# Designing a minibinder against a cupin barrel protein

The target is the Cupin 2 conserved barrel domain-containing protein from the Parcubacteria group.

Target sequence: MVKKYDRHVLHENPKIEVVHIKWPPGAESRPHDHGKSYGKVKVLSGKVFQLVFDKKTKKFLRRDVMVAGDVMIETPDLIHIMGNDSKTEIAETLHVYTPKLVMKYYSLAMFKWPGMPKLKKKRRRKSWPPKENLTKKWGPKL

Starting binder: SREALERRARELFAEVKRLYAAAMRERTLPAVRAFRQGVRRFFNAAQLVFDPDDIRLATGSYLRVESAAEMQIEVRRLRRALLRAAGLSPDDDQ

Structure prediction before any mutation:
Amino acid sequence: MVKKYDRHVLHENPKIEVVHIKWPPGAESRPHDHGKSYGKVKVLSGKVFQLVFDKKTKKFLRRDVMVAGDVMIETPDLIHIMGNDSKTEIAETLHVYTPKLVMKYYSLAMFKWPGMPKLKKKRRRKSWPPKENLTKKWGPKL
Amino acid sequence: SREALERRARELFAEVKRLYAAAMRERTLPAVRAFRQGVRRFFNAAQLVFDPDDIRLATGSYLRVESAAEMQIEVRRLRRALLRAAGLSPDDDQ
Repeated sequence: MVKKYDRHVLHENPKIEVVHIKWPPGAESRPHDHGKSYGKVKVLSGKVFQLVFDKKTKKFLRRDVMVAGDVMIETPDLIHIMGNDSKTEIAETLHVYTPKLVMKYYSLAMFKWPGMPKLKKKRRRKSWPPKENLTKKWGPKL
Repeated sequence: SREALERRARELFAEVKRLYAAAMRERTLPAVRAFRQGVRRFFNAAQLVFDPDDIRLATGSYLRVESAAEMQIEVRRLRRALLRAAGLSPDDDQ
């Protein structure tokens, strides 16, 4: 899912980045790392999950679920996906990274985890023929 | 000091809450303007807290940054709520 969450940078300079994120229901990040930065993430409200992978091997390590008041630490040796664990409530998180965050994004196809949805490309209906013959009856209509 | 910067930001946060309550009660443009001025003073103070010389996870500087960030988030919520109640467009809704 590309960009269903709102990311608001409260402050940044070379030493620090402070970020507030709102996660509507169904919001998820892409797989990403945090470069050389360490991060502390606090759940301000709602419920979030993360899927954690080893950066070198890409192997799945764990799934964490966190609720308001919970804190998690992000380290340079990990890749993760974060998202909203509720189908109905917005979640909010506060992130502090030191030094300033430089993220690398990864293709979802590089990762597997328990309960992963099958990544099938939706089959599109085949296009109609070119419009120049819209009044003719051709084979099956789409 | 870092402690003094956080204390100042907290004082201004308390003032923003008082100005919010007054503006919601009075419903006048001068009260809204006073609230907006309080918000600007708070944002300026919070920015000074966000720029620590040395920060480590679970350090006192980190905890002060976290506290200031939570206050800023709440101030943004109060501003949005007041502007909506006054029929004004929130300009900084990001």

Every structure and binding outcome here comes from computation, and none from experiment.

## Variant 1: Q72F, I73S, R76H

On the binder's fourth helix, Q72 rests on target L10, I73 lies against target L10 and H20, and R76 grazes target H8. How do Q72F, I73S and R76H compare with the incumbent, the best design so far, which for now is the starting binder?

Prediction: The variant ranks far lower, with no reliable placement on the target. Serine gives up isoleucine's hydrophobic bulk and phenylalanine may crowd L10, but the effects cannot be separated. The starting binder stays.

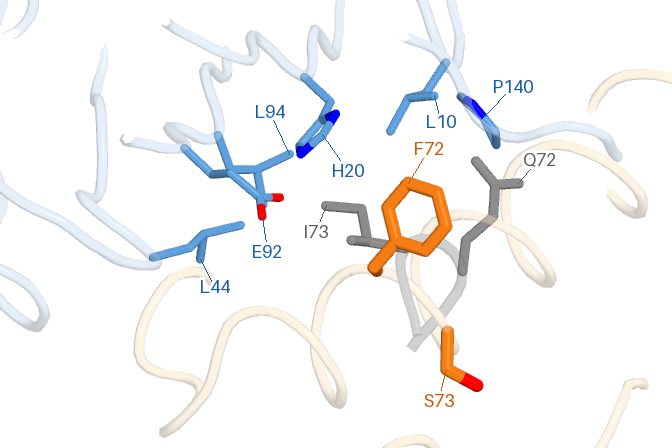
I73S and Q72F near target L10, H20 and L94, with old side chains gray, new ones orange and target residues blue. Throughout, dashed lines are the polar contacts of just the one model drawn; only those that persist from model to model count as bonds in the text.

## Variant 2: K17Q, S61L

Binder K17, in the first helix, and S61, in the fourth, have no lasting contact with the target. What follows from K17Q and S61L?

Prediction: This pair scores far below the incumbent and is dropped. The model cannot settle on a binding position, which the original contacts do not explain.

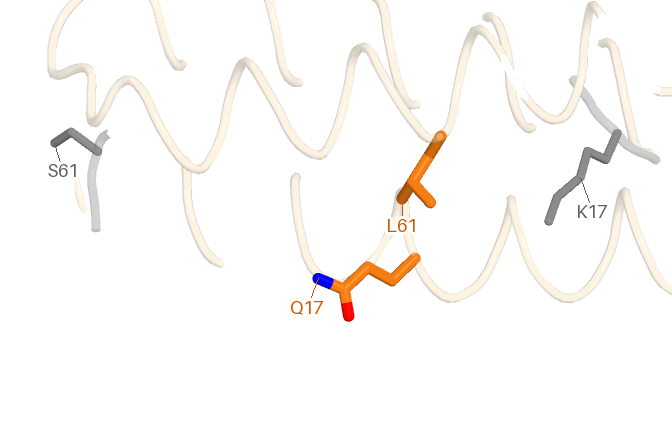
K17Q and S61L laid onto the earlier pose, with no target residue near enough to draw.

## Variant 3: V65W, E66D, E70D

Along the binder's fourth helix, V65 touches target I16 and V96, E66 meets target K42, and E70 forms a salt bridge with K42 while touching target L44. What do V65W, E66D and E70D do?

Prediction: Binding is predicted to be far worse, no dependable complex emerges, and the incumbent stands. Tryptophan may be too large for valine's place, while aspartate has less reach than glutamate and suits helices less well.

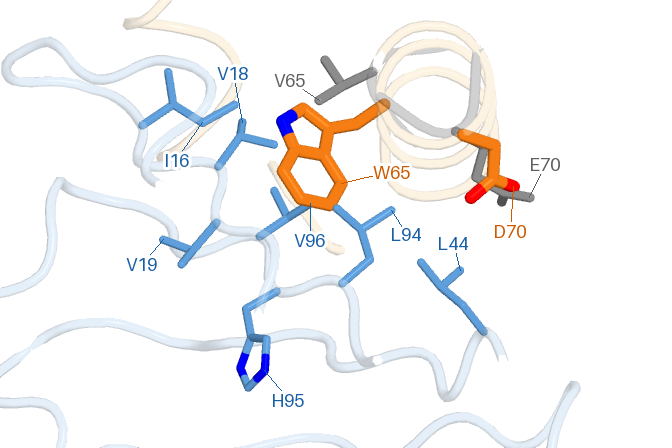
V65W and E70D laid onto the earlier pose, near target I16, L44, L94 and V96.

## Variant 4: L57N, I73V

Binder L57, in the third helix, leans on target Y38, and I73 covers target L10 and H20. How does the design fare with L57N and I73V?

Prediction: It ranks far lower, its position on the target is uncertain, and it is set aside. Both substitutions remove nonpolar surface, possibly more than this interface can spare.

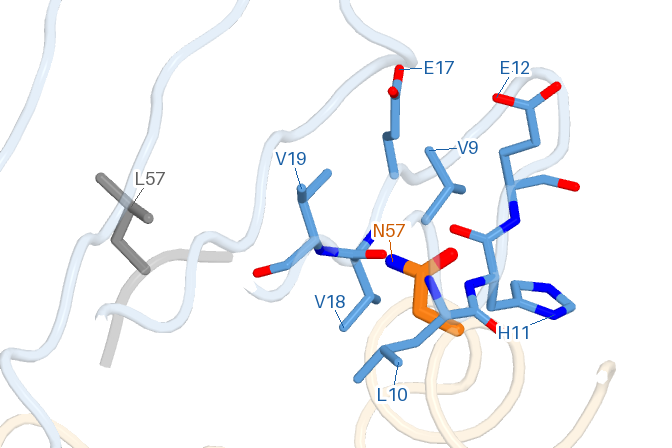
L57N laid onto the earlier pose, with target L10, H11 and V18 among the residues drawn.

## Variant 5: R36M, A58G, Q72L

Binder R36, in the second helix, and A58, in a loop, make no regular target contact, while Q72 touches target L10. Where do R36M, A58G and Q72L place the design?

Prediction: It scores above the starting binder and becomes the incumbent. M36 and G58 stay off the target, and L72 keeps the L10 contact. Binder R76 gains a hydrogen bond to target H8, while binder L57 leaves target Y38. Leucine is plausibly a better partner than polar glutamine for L10, though the gain belongs to the whole set.

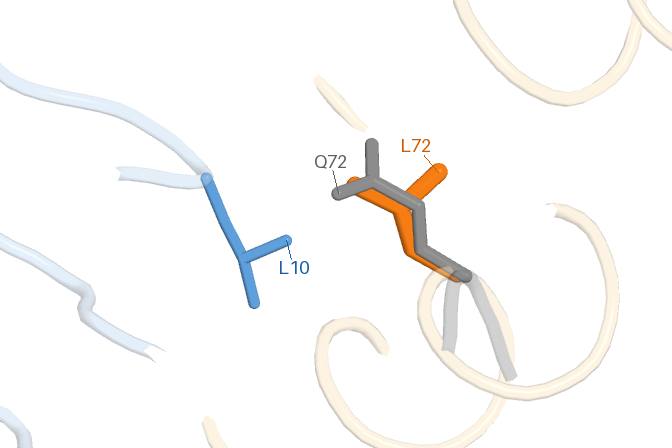
Q72L beside target L10.

## Variant 6: I55A, L63I, I73K

Binder I55, in the third helix, brushes target T98, L63 in the fourth has no consistent partner, and I73 sits on target L10 and H20. What is the effect of I55A, L63I and I73K?

Prediction: The variant is predicted to bind far worse and has no trustworthy docked structure, so the incumbent remains. Putting lysine's charge against a largely nonpolar patch is one likely cost, and shrinking I55 may be another.

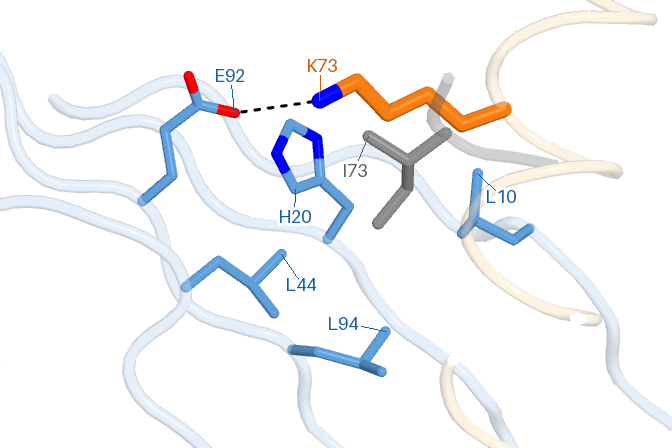
I73K with target L10, H20, L44, E92 and L94.

## Variant 7: S61L, L88E

Neither binder S61 nor L88, in the loop after the fourth helix, keeps contact with the target. What comes of S61L and L88E?

Prediction: The variant ranks higher, and both substitutions carry forward. Neither new residue engages the target, but the binder shifts. Its F43 now meets target H11 and V18, and its Q47 trades a hydrogen bond to H11 for contact with target N13. Binder F50 leaves H11, and binder V65 leaves target I16. The benefit is presumably indirect, perhaps through how the helices sit together.

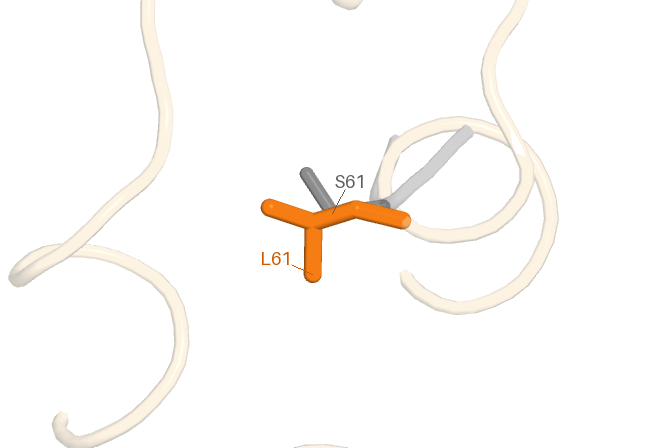
S61L, with no target residue close enough to be shown.

## Variant 8: A9V, K17Q, F43Y

Binder A9 and K17, in the first helix, lack stable target contacts. F43, in the second, lies against target H11 and V18 and makes a backbone hydrogen bond with target N13. How do A9V, K17Q and F43Y fare?

Prediction: The variant is predicted to bind better and takes over as incumbent. Y43 keeps phenylalanine's contacts and adds target I16, while binder E66 packs less against target K42. V9 and Q17 stay clear of the target. Broader coverage by the ring may help, although Y43 is not tested alone. K17Q and S61L, which ranked far lower in variant 2, now coexist, so their effect evidently depends on the surrounding sequence.

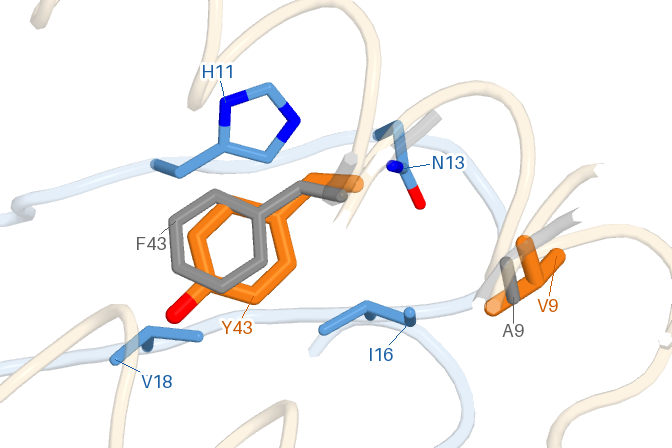
F43Y and A9V, with target H11, N13, I16 and V18.

## Variant 9: D51E, R76Q

Binder D51, in a loop, skims target T98, and R76 lies against target H8 and hydrogen-bonds to it. What happens with D51E and R76Q?

Prediction: The variant ranks about level with the incumbent, which is kept. E51 still skims T98, and Q76 gives up H8 for a faint touch on target L10. The hydrogen bond to H8 appears dispensable.

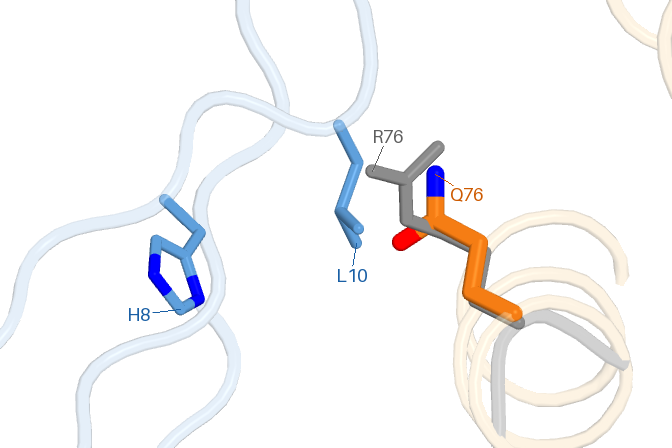
R76Q near target H8 and L10.

## Variant 10: R40S, I55W

Binder R40, in the second helix, rests on target H11, and I55 now nestles among target G39, K40, Y97 and T98. What do R40S and I55W bring?

Prediction: The design scores below the incumbent and is not kept. S40 hardly reaches H11, and W55 lies on target I16, V96 and T98. Binder F50 loses I16 and V96, and binder Y43 loses I16. The large indole seems to displace its neighbours, and the shorter serine may add to the cost.

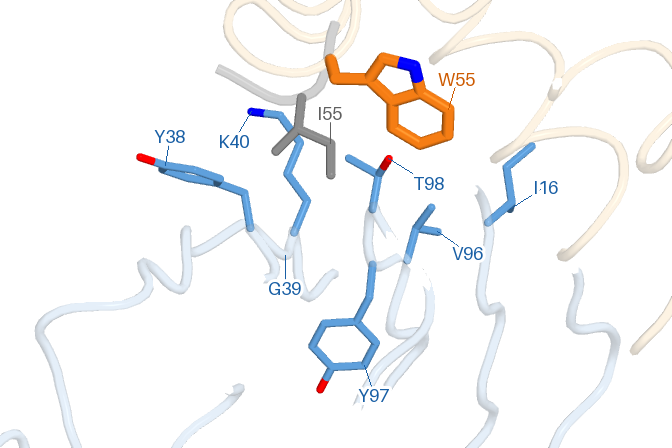
I55W among target I16, G39, K40, V96, Y97 and T98.

## Variant 11: Y43F, Y62R, E70L

Binder Y43 covers target H11, I16 and V18. On the fourth helix, Y62 lies on target K40 and V96, and E70 pairs with target K42. Where do Y43F, Y62R and E70L rank?

Prediction: They rank lower, and the incumbent holds. The binder shifts, with F43 retaining tyrosine's contacts and R62 only grazing K40. L70 swaps the salt bridge for contact with target L94 and W138. Likely costs are the lost charge pair and an arginine placed beside a positively charged lysine.

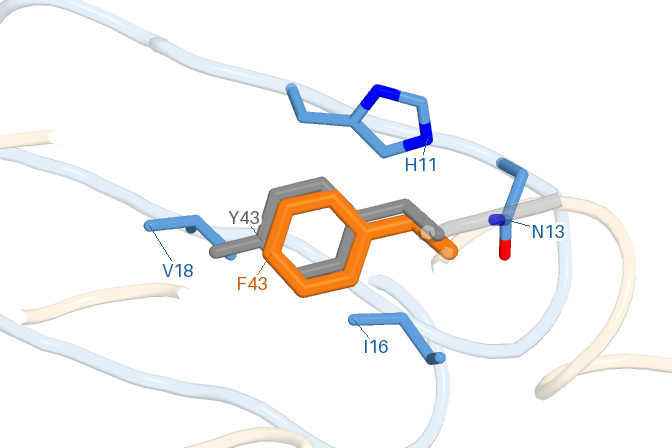
Y43F with target H11, N13, I16 and V18.

## Variant 12: F50N, I55F, I73L

Binder F50, in a loop, covers target I16, V96 and T98. I55 sits by target G39, K40, Y97 and T98, and I73 by target L10 and H20. What results from F50N, I55F and I73L?

Prediction: The variant scores far below the incumbent and is discarded. N50 hydrogen-bonds to target T98 and the backbone of target K15. F55 spreads onto target Y38 and V96 and makes a backbone hydrogen bond with K40, while L73 keeps isoleucine's partners. Binder P52 loses Y38 and T98. The new hydrogen bonds probably cannot repay the loss of F50's hydrophobic cover and the disturbed packing nearby.

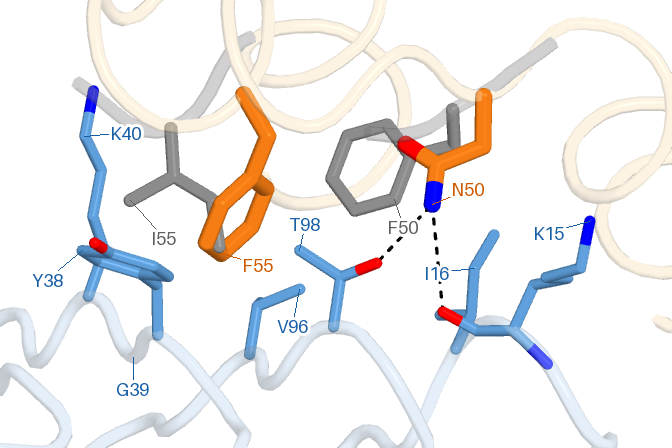
I55F and F50N near target K15, I16, Y38, K40, V96 and T98.

## Variant 13: Y43L, Y62W

Binder Y43 spans target H11, I16 and V18, and Y62 contacts target K40 and V96. How does the design respond to Y43L and Y62W?

Prediction: It is predicted to bind worse, so both tyrosines stay. W62 keeps its partners, but L43 loses I16 and V18. Binder N44 gains hydrogen bonds to target H11 and N13, and binder Q47 to the target K15 backbone. Leucine probably covers too little of the patch, although tryptophan's bulk could also matter.

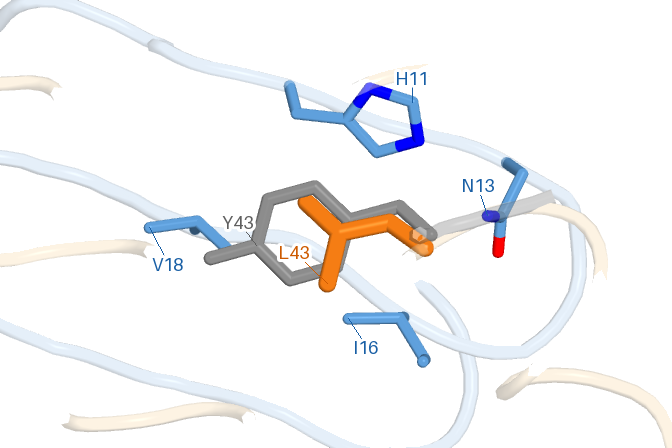
Y43L against target H11, N13, I16 and V18.

## Variant 14: A46T, I73F

Binder A46, in the second helix, just reaches target I16, while I73 contacts target L10 and H20. What is the outcome of A46T and I73F?

Prediction: The pair ranks far lower and is left behind. T46 touches I16 more fully. F73 keeps H20 but exchanges L10 for target L44, and binder R77 loses its salt bridge with target E92. The ring may fit poorly here, and threonine is also less favorable than alanine in a helix.

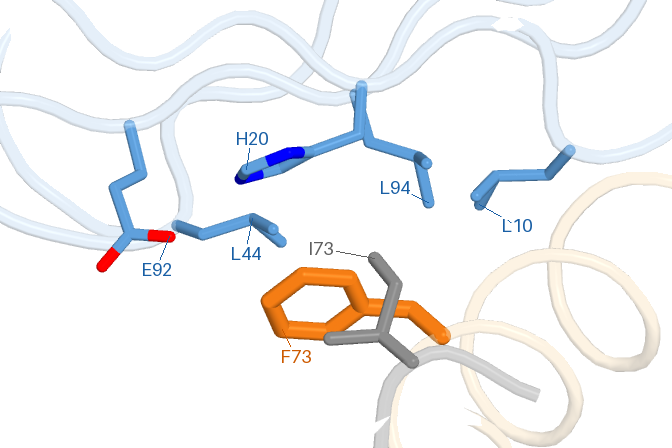
I73F among target L10, H20, L44, E92 and L94.

## Variant 15: R56V, I73V

Binder R56, in the third helix, lightly touches the target's I73. The binder's own I73 rests on target L10 and H20. How do R56V and I73V compare?

Prediction: They score about the same, leaving the incumbent in place. V56 meets target Y38, and V73 keeps H20 but loses L10. Valine preserves isoleucine's branched, nonpolar character, which may be enough. Its tolerance here points to L57N or the earlier background as the trouble in variant 4.

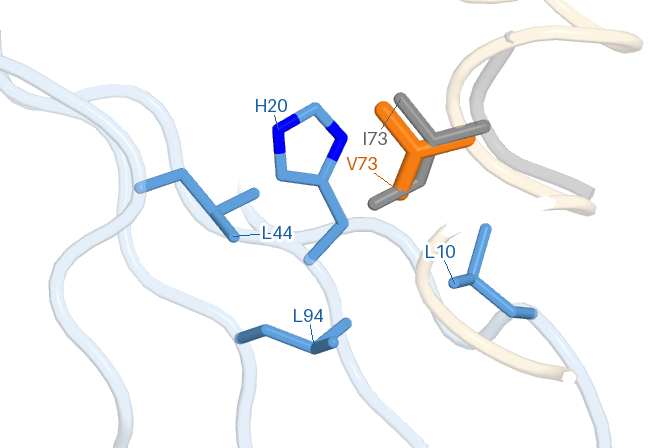
I73V near target L10, H20, L44 and L94.

## Variant 16: I73V, R76G

Binder I73 touches target L10 and H20, and R76 hydrogen-bonds to target H8. What if I73V is combined with R76G?

Prediction: The ranking hardly moves, and the incumbent is retained. V73 again holds only H20, and G76 has no lasting contact. Binder A69 gains target V18, and binder E70 gains target L94. These contacts may compensate, but the side chain at 76 seems to contribute little.

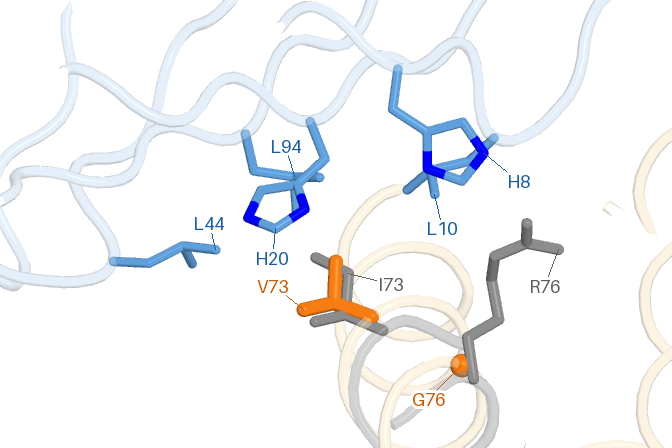
I73V and R76G with target H8, L10 and H20.

## Variant 17: R56E, R76Y

Binder R56 has only a glancing contact with target I73, while R76 engages target H8. What do R56E and R76Y change?

Prediction: The variant is predicted to bind about as well as the incumbent and does not replace it. E56 touches target Y38, and Y76 lies on target H8 and L10 without the hydrogen bond. Both positions accept very different chemistry, suggesting that they are peripheral.

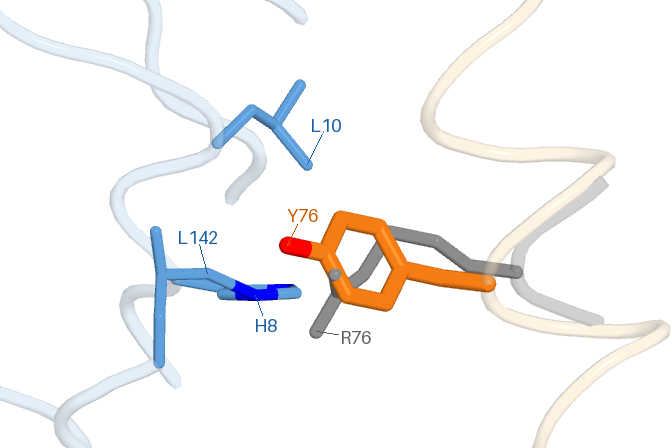
R76Y near target H8, L10 and L142.

## Variant 18: Y62I, E66M

Binder Y62 rests on target K40 and V96, and E66 forms a salt bridge with target K42. How do Y62I and E66M fare?

Prediction: The variant scores on a par with the incumbent, which stays. I62 keeps both partners, and M66 lies along target K40, K42 and L94. Packing against leucine and the lysines' hydrocarbon stems may offset the lost salt bridge, and position 62 apparently needs no ring in this setting.

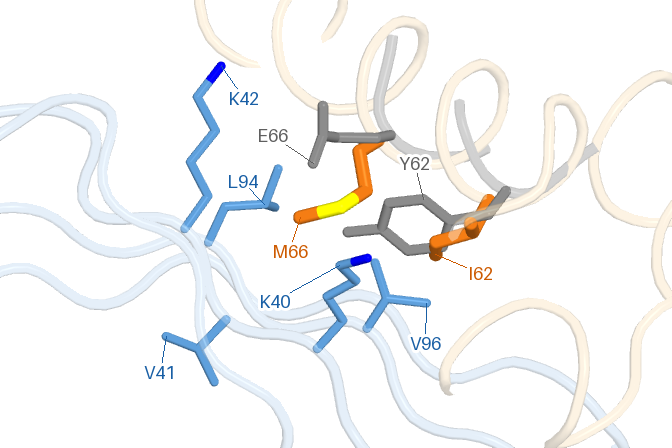
E66M and Y62I with target K40, K42, L94 and V96.

## Variant 19: A69Q, I73Q, Q94M

Binder A69, in the fourth helix, sits against target L94, I73 meets target L10 and H20, and the binder's terminal Q94 has no regular contact. What follows from A69Q, I73Q and Q94M?

Prediction: The variant ranks far lower, cannot be placed reliably, and is rejected. Glutamine may overfill alanine's space at 69 and be too polar at 73.

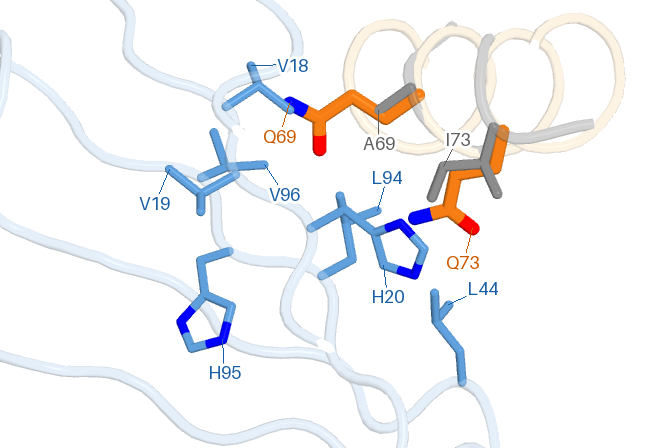
A69Q and I73Q laid onto the earlier pose, near target V18, H20, L44 and L94.

## What this target wants from a binder

The best design is variant 8, which carries A9V, K17Q, R36M, F43Y, A58G, S61L, Q72L and L88E. It is predicted to bind far better than the starting binder, with a confidently modelled interface.

Final binder: SREALERRVRELFAEVQRLYAAAMRERTLPAVRAFMQGVRRFYNAAQLVFDPDDIRLGTGLYLRVESAAEMLIEVRRLRRALLRAAGESPDDDQ

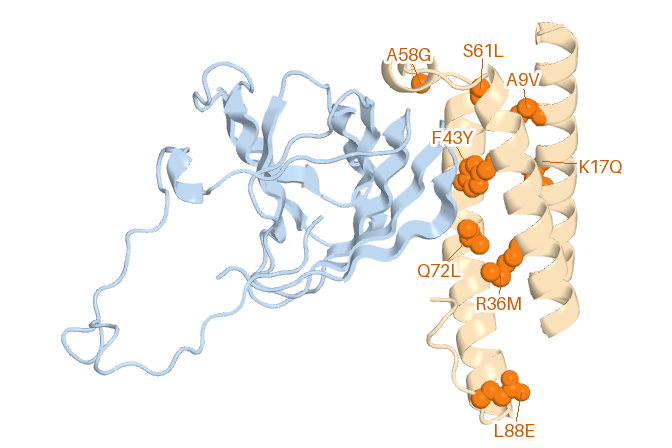
The final complex, with the target pale blue, the binder pale orange and side chains that differ from the start as orange spheres.

The predictions favor close-fitting, mostly hydrophobic cover of the target's strands, though every variant combines substitutions, so each preference is an inference. On the binder, they favor an aromatic ring at 43 over target H11, I16 and V18, phenylalanine at 50 over target I16, V96 and T98, and isoleucine at 55 by target G39, K40 and Y97. Along the fourth helix, they favor tyrosine or isoleucine at 62 and compact V65 against target V96, small A69 against target L94, leucine at 72 on target L10, and isoleucine or valine at 73 on target H20.

The best model also pairs binder E66 and E70 with target K42, and binder R77 with target E92, although methionine can serve at 66 alongside I62. Binder positions 56 and 76 are permissive, and residues away from the interface can still alter the ranking.

The predictions argue against large rings at binder positions 55, 65 and 73, polar or charged residues at 50 and 73, arginine at 62, and a longer side chain at 69. They also disfavor trading hydrophobic cover for extra hydrogen bonds.